# A nanobody at a proline-bearing helix of dihydrofolate reductase

A proline in a short helix marked this site on dihydrofolate reductase from Phyllobacteriaceae, its ring lying near hydrophobic side chains and polar loops. The binder was a nanobody. Every structure and binding effect described here was predicted by computation, and none was measured.

Target sequence: MKHTVVRVMCAIGQSGQLGLDGGLPWEGNRAPIYRADVARFFELTRGHVLLAGPKTIASVPDYARTDRELVVVRSSMDPEETLSRFAGRIVFIGGGPPVWDAYARFVSHWDITRLPYDGPADRWFNPNWLLGKT

Starting nanobody: QVQLVETGGGLVQPGGSLRLSCTASGFTFSTSIMTWYRQAPGKQRELVAVINGGGDLINYTDSVRGRFTISRDNTKNMVYLQMNSLKPEDTAVYYCNVAFGSSWGQGTQVTVSS

The two are predicted to dock like this:
Amino acid sequence: MKHTVVRVMCAIGQSGQLGLDGGLPWEGNRAPIYRADVARFFELTRGHVLLAGPKTIASVPDYARTDRELVVVRSSMDPEETLSRFAGRIVFIGGGPPVWDAYARFVSHWDITRLPYDGPADRWFNPNWLLGKT
Amino acid sequence: QVQLVETGGGLVQPGGSLRLSCTASGFTFSTSIMTWYRQAPGKQRELVAVINGGGDLINYTDSVRGRFTISRDNTKNMVYLQMNSLKPEDTAVYYCNVAFGSSWGQGTQVTVSS
Repeated sequence: MKHTVVRVMCAIGQSGQLGLDGGLPWEGNRAPIYRADVARFFELTRGHVLLAGPKTIASVPDYARTDRELVVVRSSMDPEETLSRFAGRIVFIGGGPPVWDAYARFVSHWDITRLPYDGPADRWFNPNWLLGKT
Repeated sequence: QVQLVETGGGLVQPGGSLRLSCTASGFTFSTSIMTWYRQAPGKQRELVAVINGGGDLINYTDSVRGRFTISRDNTKNMVYLQMNSLKPEDTAVYYCNVAFGSSWGQGTQVTVSS
């Protein structure tokens, strides 16, 4: 019967950098590799469910808001119950880190792009997520 | 260019111990997430253990928890896997890598013979 397919697609810097000051560590960087990563993300998630925290969902550009299902999650929501609503669908967990903490045990595939960024961050990829842990 | 060299494999009886070593170069080792994988004959490569740059976030797949210990020495660019209480099902080629790295070493064979 139908089940929910749960995936993550995100980018990290060379040391695992995920965020800085509420945004991407490479935010504002015009180099093609960073822009191509954003384009790849929205192309590959088109037609599916994007499940993420409020700030992440708010950051979705206008062109990507009409061709996928956007779902805001909060800490009060039960992850298993939430995911059960999407039977037969692919759900991408879009972060941030607290959302990945809550959903890691359900993720069947991590599609991670390692970008050449080696600068500062205040959020890092948690390697425990690869084993479905926190 | 990322290079990974695994050593320390061998033949051991069930219940025995081995210590694997990995020398890494071609990237900033001290801040990188490091992993151990293994691949048994006829099976896909599986994640065994992970450790972050600072060594304070460590985890294991359930089948090795309590028996294997990952550690690192950032002054030598080395990562280790201490394997105790070895079982025949631990027989595999073991590989280290930087997390999400595309380059692999040749691995080191661990054979647990009953």

Numbering ran sequentially along each chain, without an antibody scheme. At the start, binder I33, V50, N52 and L57 surrounded the proline, target P127. Binder F100 lay against target I12, I112, F125 and L130. Each round was built on and compared with the reference, the best design up to then.

## Round 1: T31V and L57I

T31V with L57I improved predicted binding and became the reference. Binder position 31, in CDR1, still touched target S15 after trading a hydroxyl for a methyl. Position 57, in CDR2, still met target P127. The β-branched isoleucine may have fitted the ring better, but the unchanged partners left the gain unexplained.

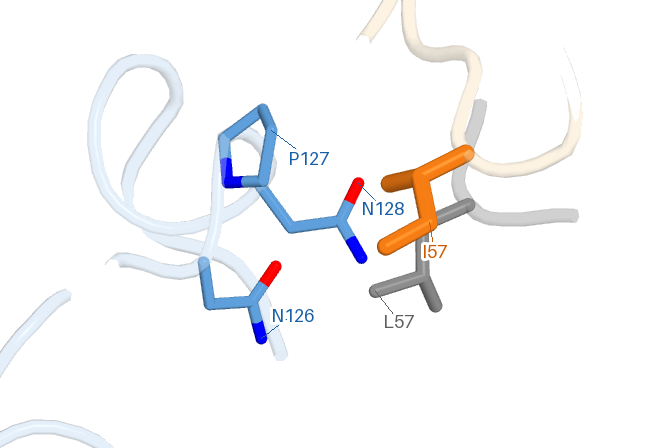
L57I beside target N126, P127 and N128, with old side chains gray, new ones orange and target residues blue. These views use one predicted model apiece and draw its polar contacts as dashes; the text follows the consensus of the predictions, so the two can differ.

## Round 2: V31Y and F100I

V31Y with F100I sharply reduced predicted target engagement. The variant could not be placed reliably. Tyrosine may have crowded target S15, or isoleucine in CDR3 may have been too small to span the hydrophobic patch that binder F100 had covered.

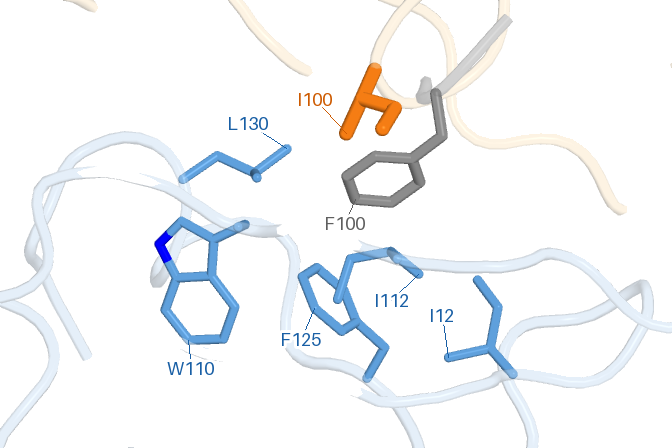
F100I laid onto the earlier pose, with target I12, I112, F125 and L130.

## Round 3: V31S and N59S

Grafting V31S and N59S onto the reference greatly loosened its modelled grip. Binder S31 only grazed target Q14 and S15. In CDR2, S59 kept the hydrogen bond to target N128 but lost contact with L131. A new hydrogen bond from the binder's Y60 backbone to target K133 apparently could not offset the thinner packing.

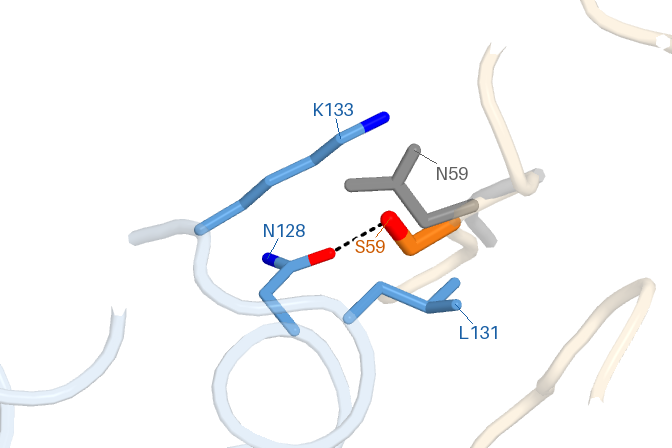
N59S with target N128, L131 and K133.

## Round 4: I33R and N59D

In the I33R/N59D variant, the predicted association was far weaker. No dependable pose emerged. Arginine brought charge to a CDR1 position that had faced the nonpolar ring of target P127, while aspartate removed the amide that had bonded to target N128. Either could have been costly.

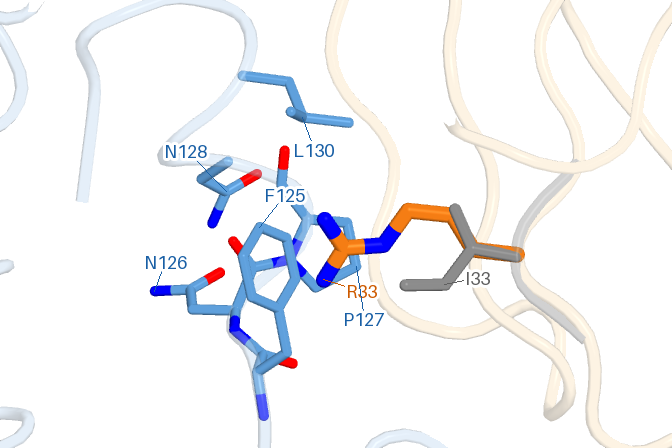
I33R laid onto the earlier pose, with target F125, P127 and N128.

## Round 5: V31L and I57V

V31L and I57V meant a predicted loss in complex formation. Binder L31 still met target S15, and V57 still met target P127. Valine, one carbon shorter, may have covered the ring less fully, though the contacts did not settle the cause.

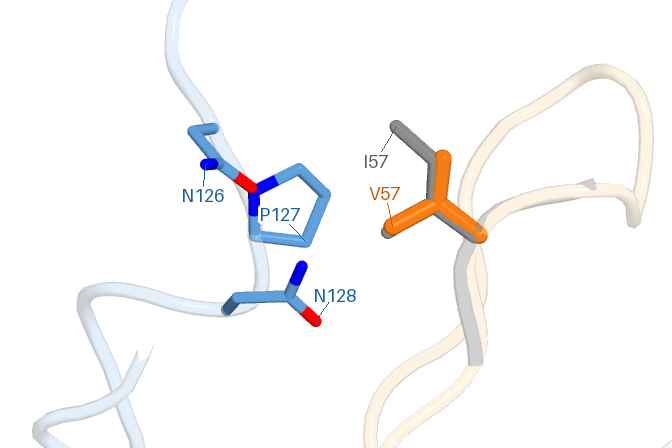
I57V beside target N126, P127 and N128.

## Round 6: N52K and F100L

The computed binding call for N52K with F100L was a large loss. The binder's placement became uncertain. Its N52 had only brushed target P127, where lysine added length and charge. Leucine kept position 100 hydrophobic but lacked the flat ring that had lain against target F125 and its neighbours.

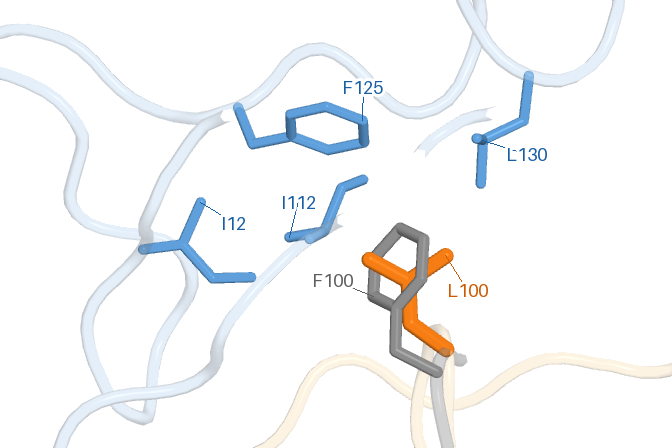
F100L with target I12, I112, F125 and L130.

## Round 7: V50I and N59Y

V50I with N59Y greatly weakened predicted binding. No convincing complex formed. Binder V50 had touched target P127, and N59 had bridged target N128 and L131. Both replacements added bulk, which this helix face may not have accommodated.

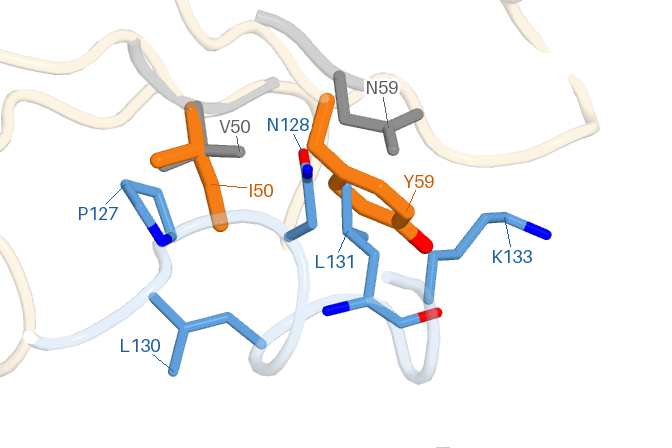
N59Y and V50I laid onto the earlier pose, with target P127, N128 and L131.

## Round 8: V31L and I33P

Modelled engagement fell steeply with V31L and I33P. The pose was unresolved. Because L31 had still reached target S15 in round 5, suspicion fell on binder P33, which shortened the side chain facing target P127 and constrained the CDR1 backbone.

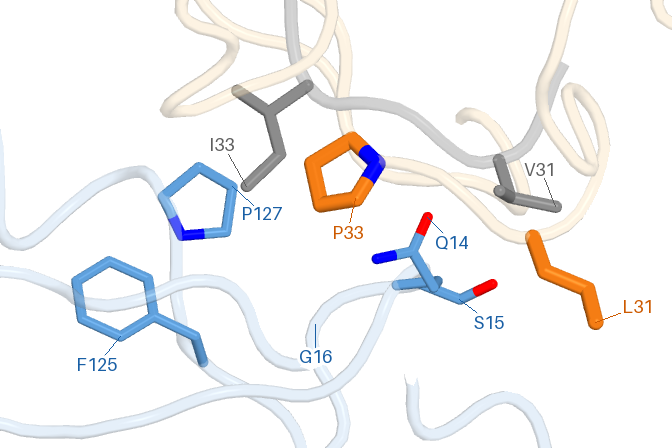
V31L and I33P with target S15, F125 and P127.

## Round 9: I33L and F100W

Adding I33L and F100W left the predicted grip much looser. Both preserved hydrophobicity, yet no reliable arrangement was found. Leucine moved the branch point facing target P127, and tryptophan enlarged the ring over the hydrophobic patch, suggesting that shape mattered at one or both positions.

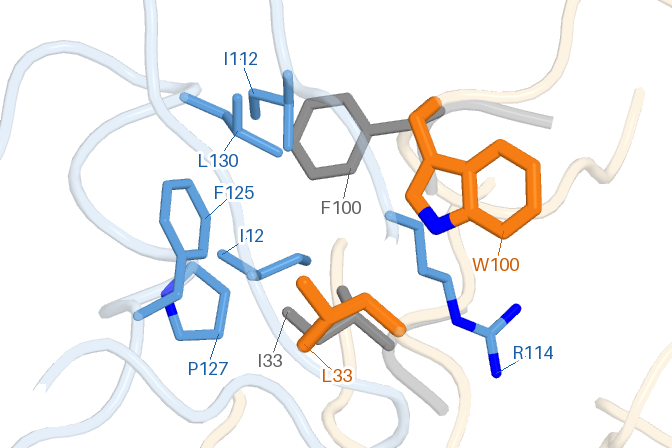
F100W and I33L with target I12, I112, F125, P127 and L130.

## Round 10: S32T and V50A

The S32T/V50A variant was expected to bind far more weakly. It had no trustworthy pose. Binder S32 had only skimmed target Q14 and R114, and threonine added a methyl there. Alanine may have left a gap where binder V50 had met target P127.

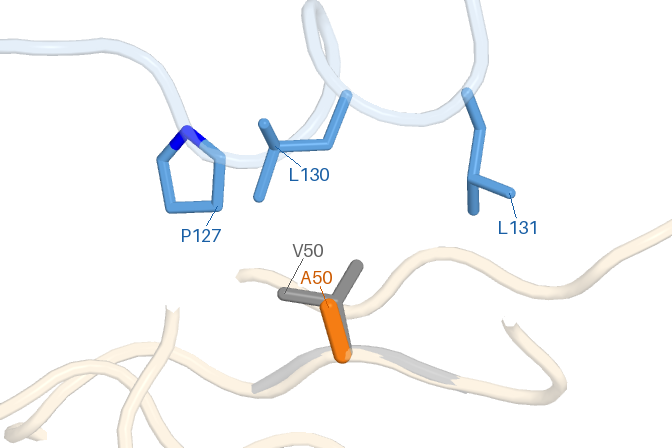
V50A laid onto the earlier pose, with target P127, L130 and L131.

## Round 11: I33F and I58V

For I33F with I58V, the computed consequence was a large loss. The complex was poorly defined. Binder I58, in CDR2, had hardly reached target N128, so a bulky phenylalanine beside target P127 seemed the likelier cause.

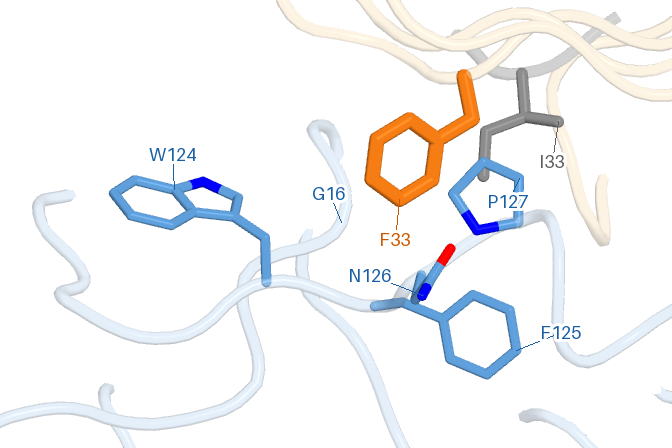
I33F with target W124, F125 and P127.

## Round 12: T28K and S32K

The predicted call for T28K with S32K was a large gain, and this variant became the reference. Binder position 28, in CDR1, made no lasting target contact before or after. Where S32 had only skimmed the surface, K32 hydrogen-bonded to the backbone of target Q14 and lay along target R114. The binder's A99 backbone also gained a hydrogen bond to R114.

Lysine's reach plausibly outweighed the repulsion from the nearby arginine. The contacts pointed to K32, although neither replacement was tested alone.

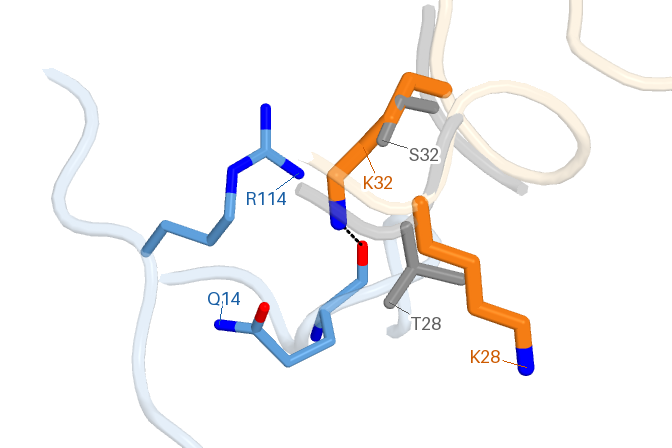
S32K and T28K with target Q14 and R114.

## Round 13: V31I and I33T

V31I with I33T severely weakened predicted binding. Even with binder K32 present, no credible pose remained. Isoleucine added bulk by target S15, while threonine put a smaller, polar side chain against target P127, perhaps a poor match for its ring.

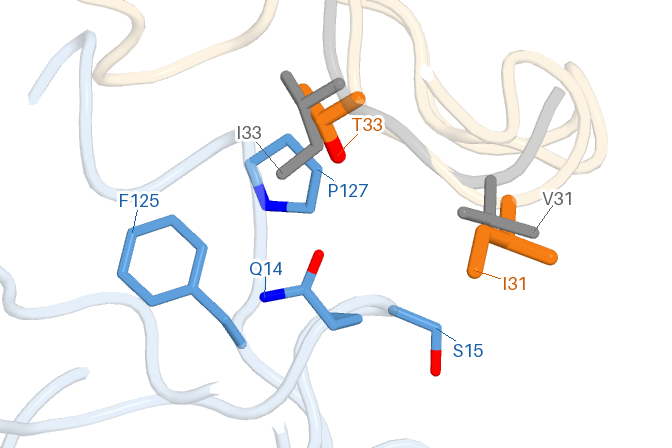
V31I and I33T with target Q14, S15 and P127.

## Round 14: A99V and F100I

A99V with F100I strongly reduced computed engagement. The pose shifted: binder V99 met target F125, P127 and L130, in place of A99's backbone bond to R114. Binder I100 left the hydrophobic patch for target S15, G16 and P127. CDR1 lost its packing against target S15 and R114, suggesting that it depended on how CDR3 was seated.

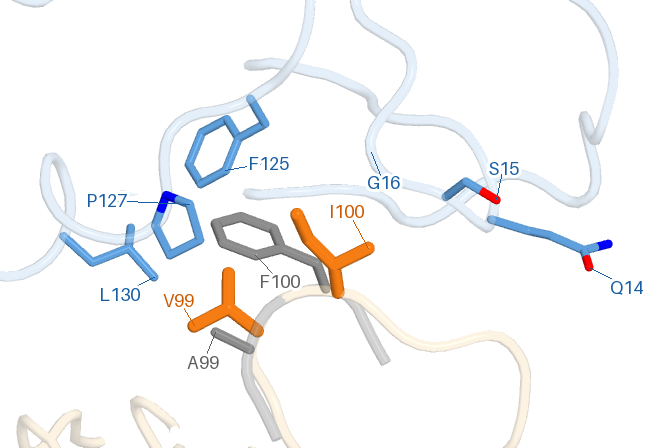
F100I and A99V, with the old binder laid onto the new pose, near target S15, F125, P127 and L130.

## Round 15: I58R and F100I

Placing I58R and F100I on the reference greatly loosened the expected grip. The binder's position was indeterminate. Arginine added charge at a marginal contact with target N128. F100I had now accompanied large losses with different partners, implicating the missing aromatic ring.

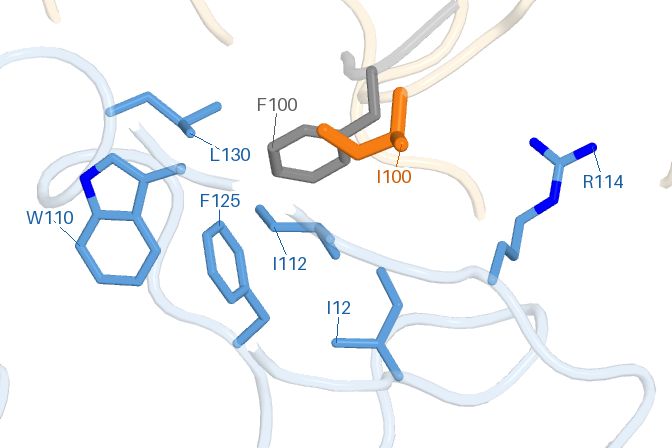
F100I with target I12, I112, F125 and L130.

## Round 16: N52Y and F100W

With N52Y and F100W, predicted association was far weaker than in the reference. No pose could be trusted. Tyrosine may have crowded target P127, and, as in round 9, tryptophan may have overfilled the space that binder F100 had occupied.

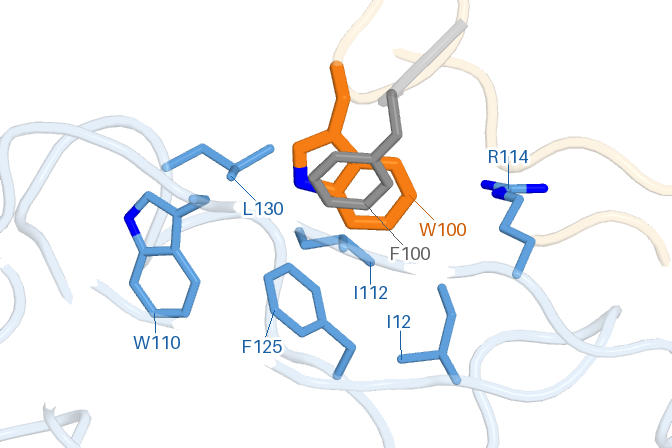
F100W with target I12, I112, F125 and L130.

## Round 17: N52D and A99V

N52D and A99V brought a large modelled loss in complex formation. No clear arrangement emerged. Aspartate introduced charge near target P127. Valine retained the backbone atoms through which binder A99 had bonded to target R114, but its branching may have displaced them.

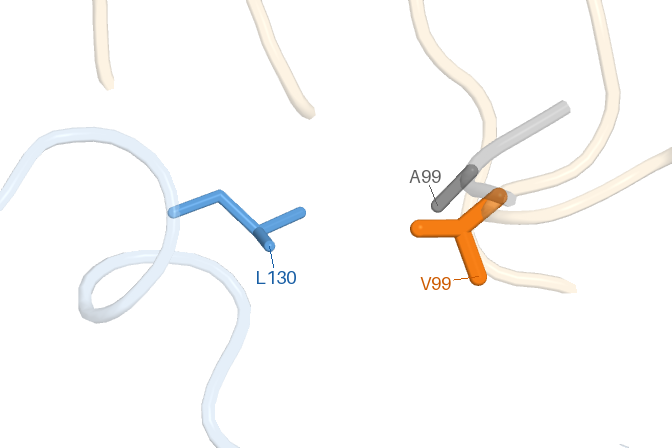
A99V near target L130.

## Round 18: N52D and G54S

The binding prediction for N52D with G54S was a large loss. Binder D52 grazed target P127 as N52 had, and position 54 stayed without a persistent contact, so the contacts offered no explanation. The new charge or reduced CDR2 flexibility may have contributed.

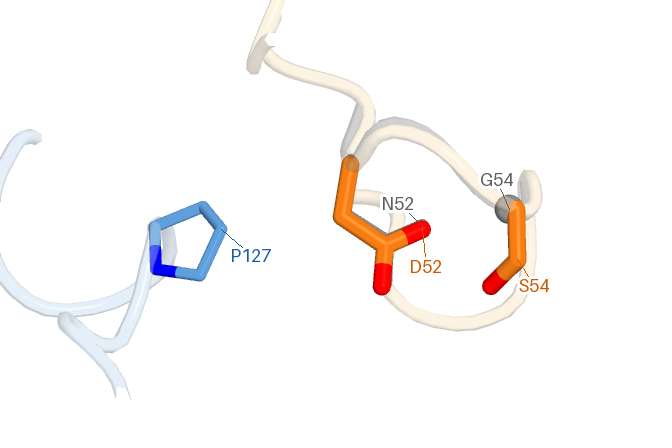
N52D and G54S near target P127.

## The best design and what the target favors

The round 12 design, carrying T28K, T31V, S32K and L57I, was best overall. Its predicted binding was far better than the starting nanobody's, although the interface was modelled with only moderate confidence.

Final sequence: QVQLVETGGGLVQPGGSLRLSCTASGFKFSVKIMTWYRQAPGKQRELVAVINGGGDIINYTDSVRGRFTISRDNTKNMVYLQMNSLKPEDTAVYYCNVAFGSSWGQGTQVTVSS

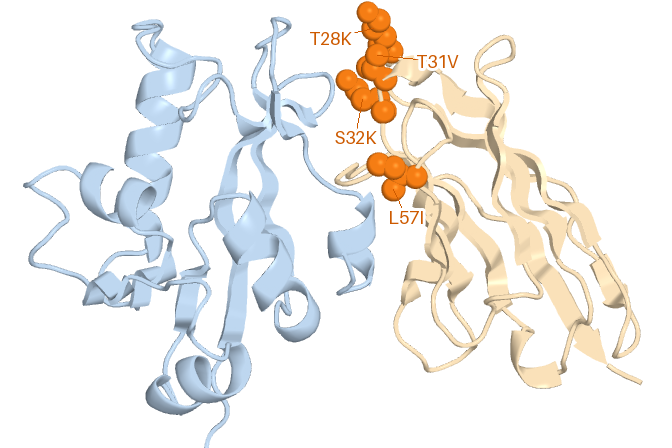
The whole final complex, with the target pale blue, the binder pale orange and side chains differing from the start as orange spheres.

Because replacements came in pairs, preferences at single positions remained inferences. The predictions favored binder F100 on target I12, I112, F125 and L130, and the β-branched binder residues I33, V50 and I57 around target P127. Along the helix, binder N59 supplied an amide for target N128 and contact with L131, while framework L47 covered L130 and L131. Binder D62 formed a salt bridge with target K133, despite binder R65 nearby; these framework positions were never varied.

At the other edge, the predictions favored compact binder V31 at target S15, long K32 reaching the Q14 backbone, and small A99 with its backbone bonded to target R114. They argued against replacing binder I33, V50, N52, N59, A99 or F100, since every tested pair that did so fared far worse, even when the chemistry was conservative.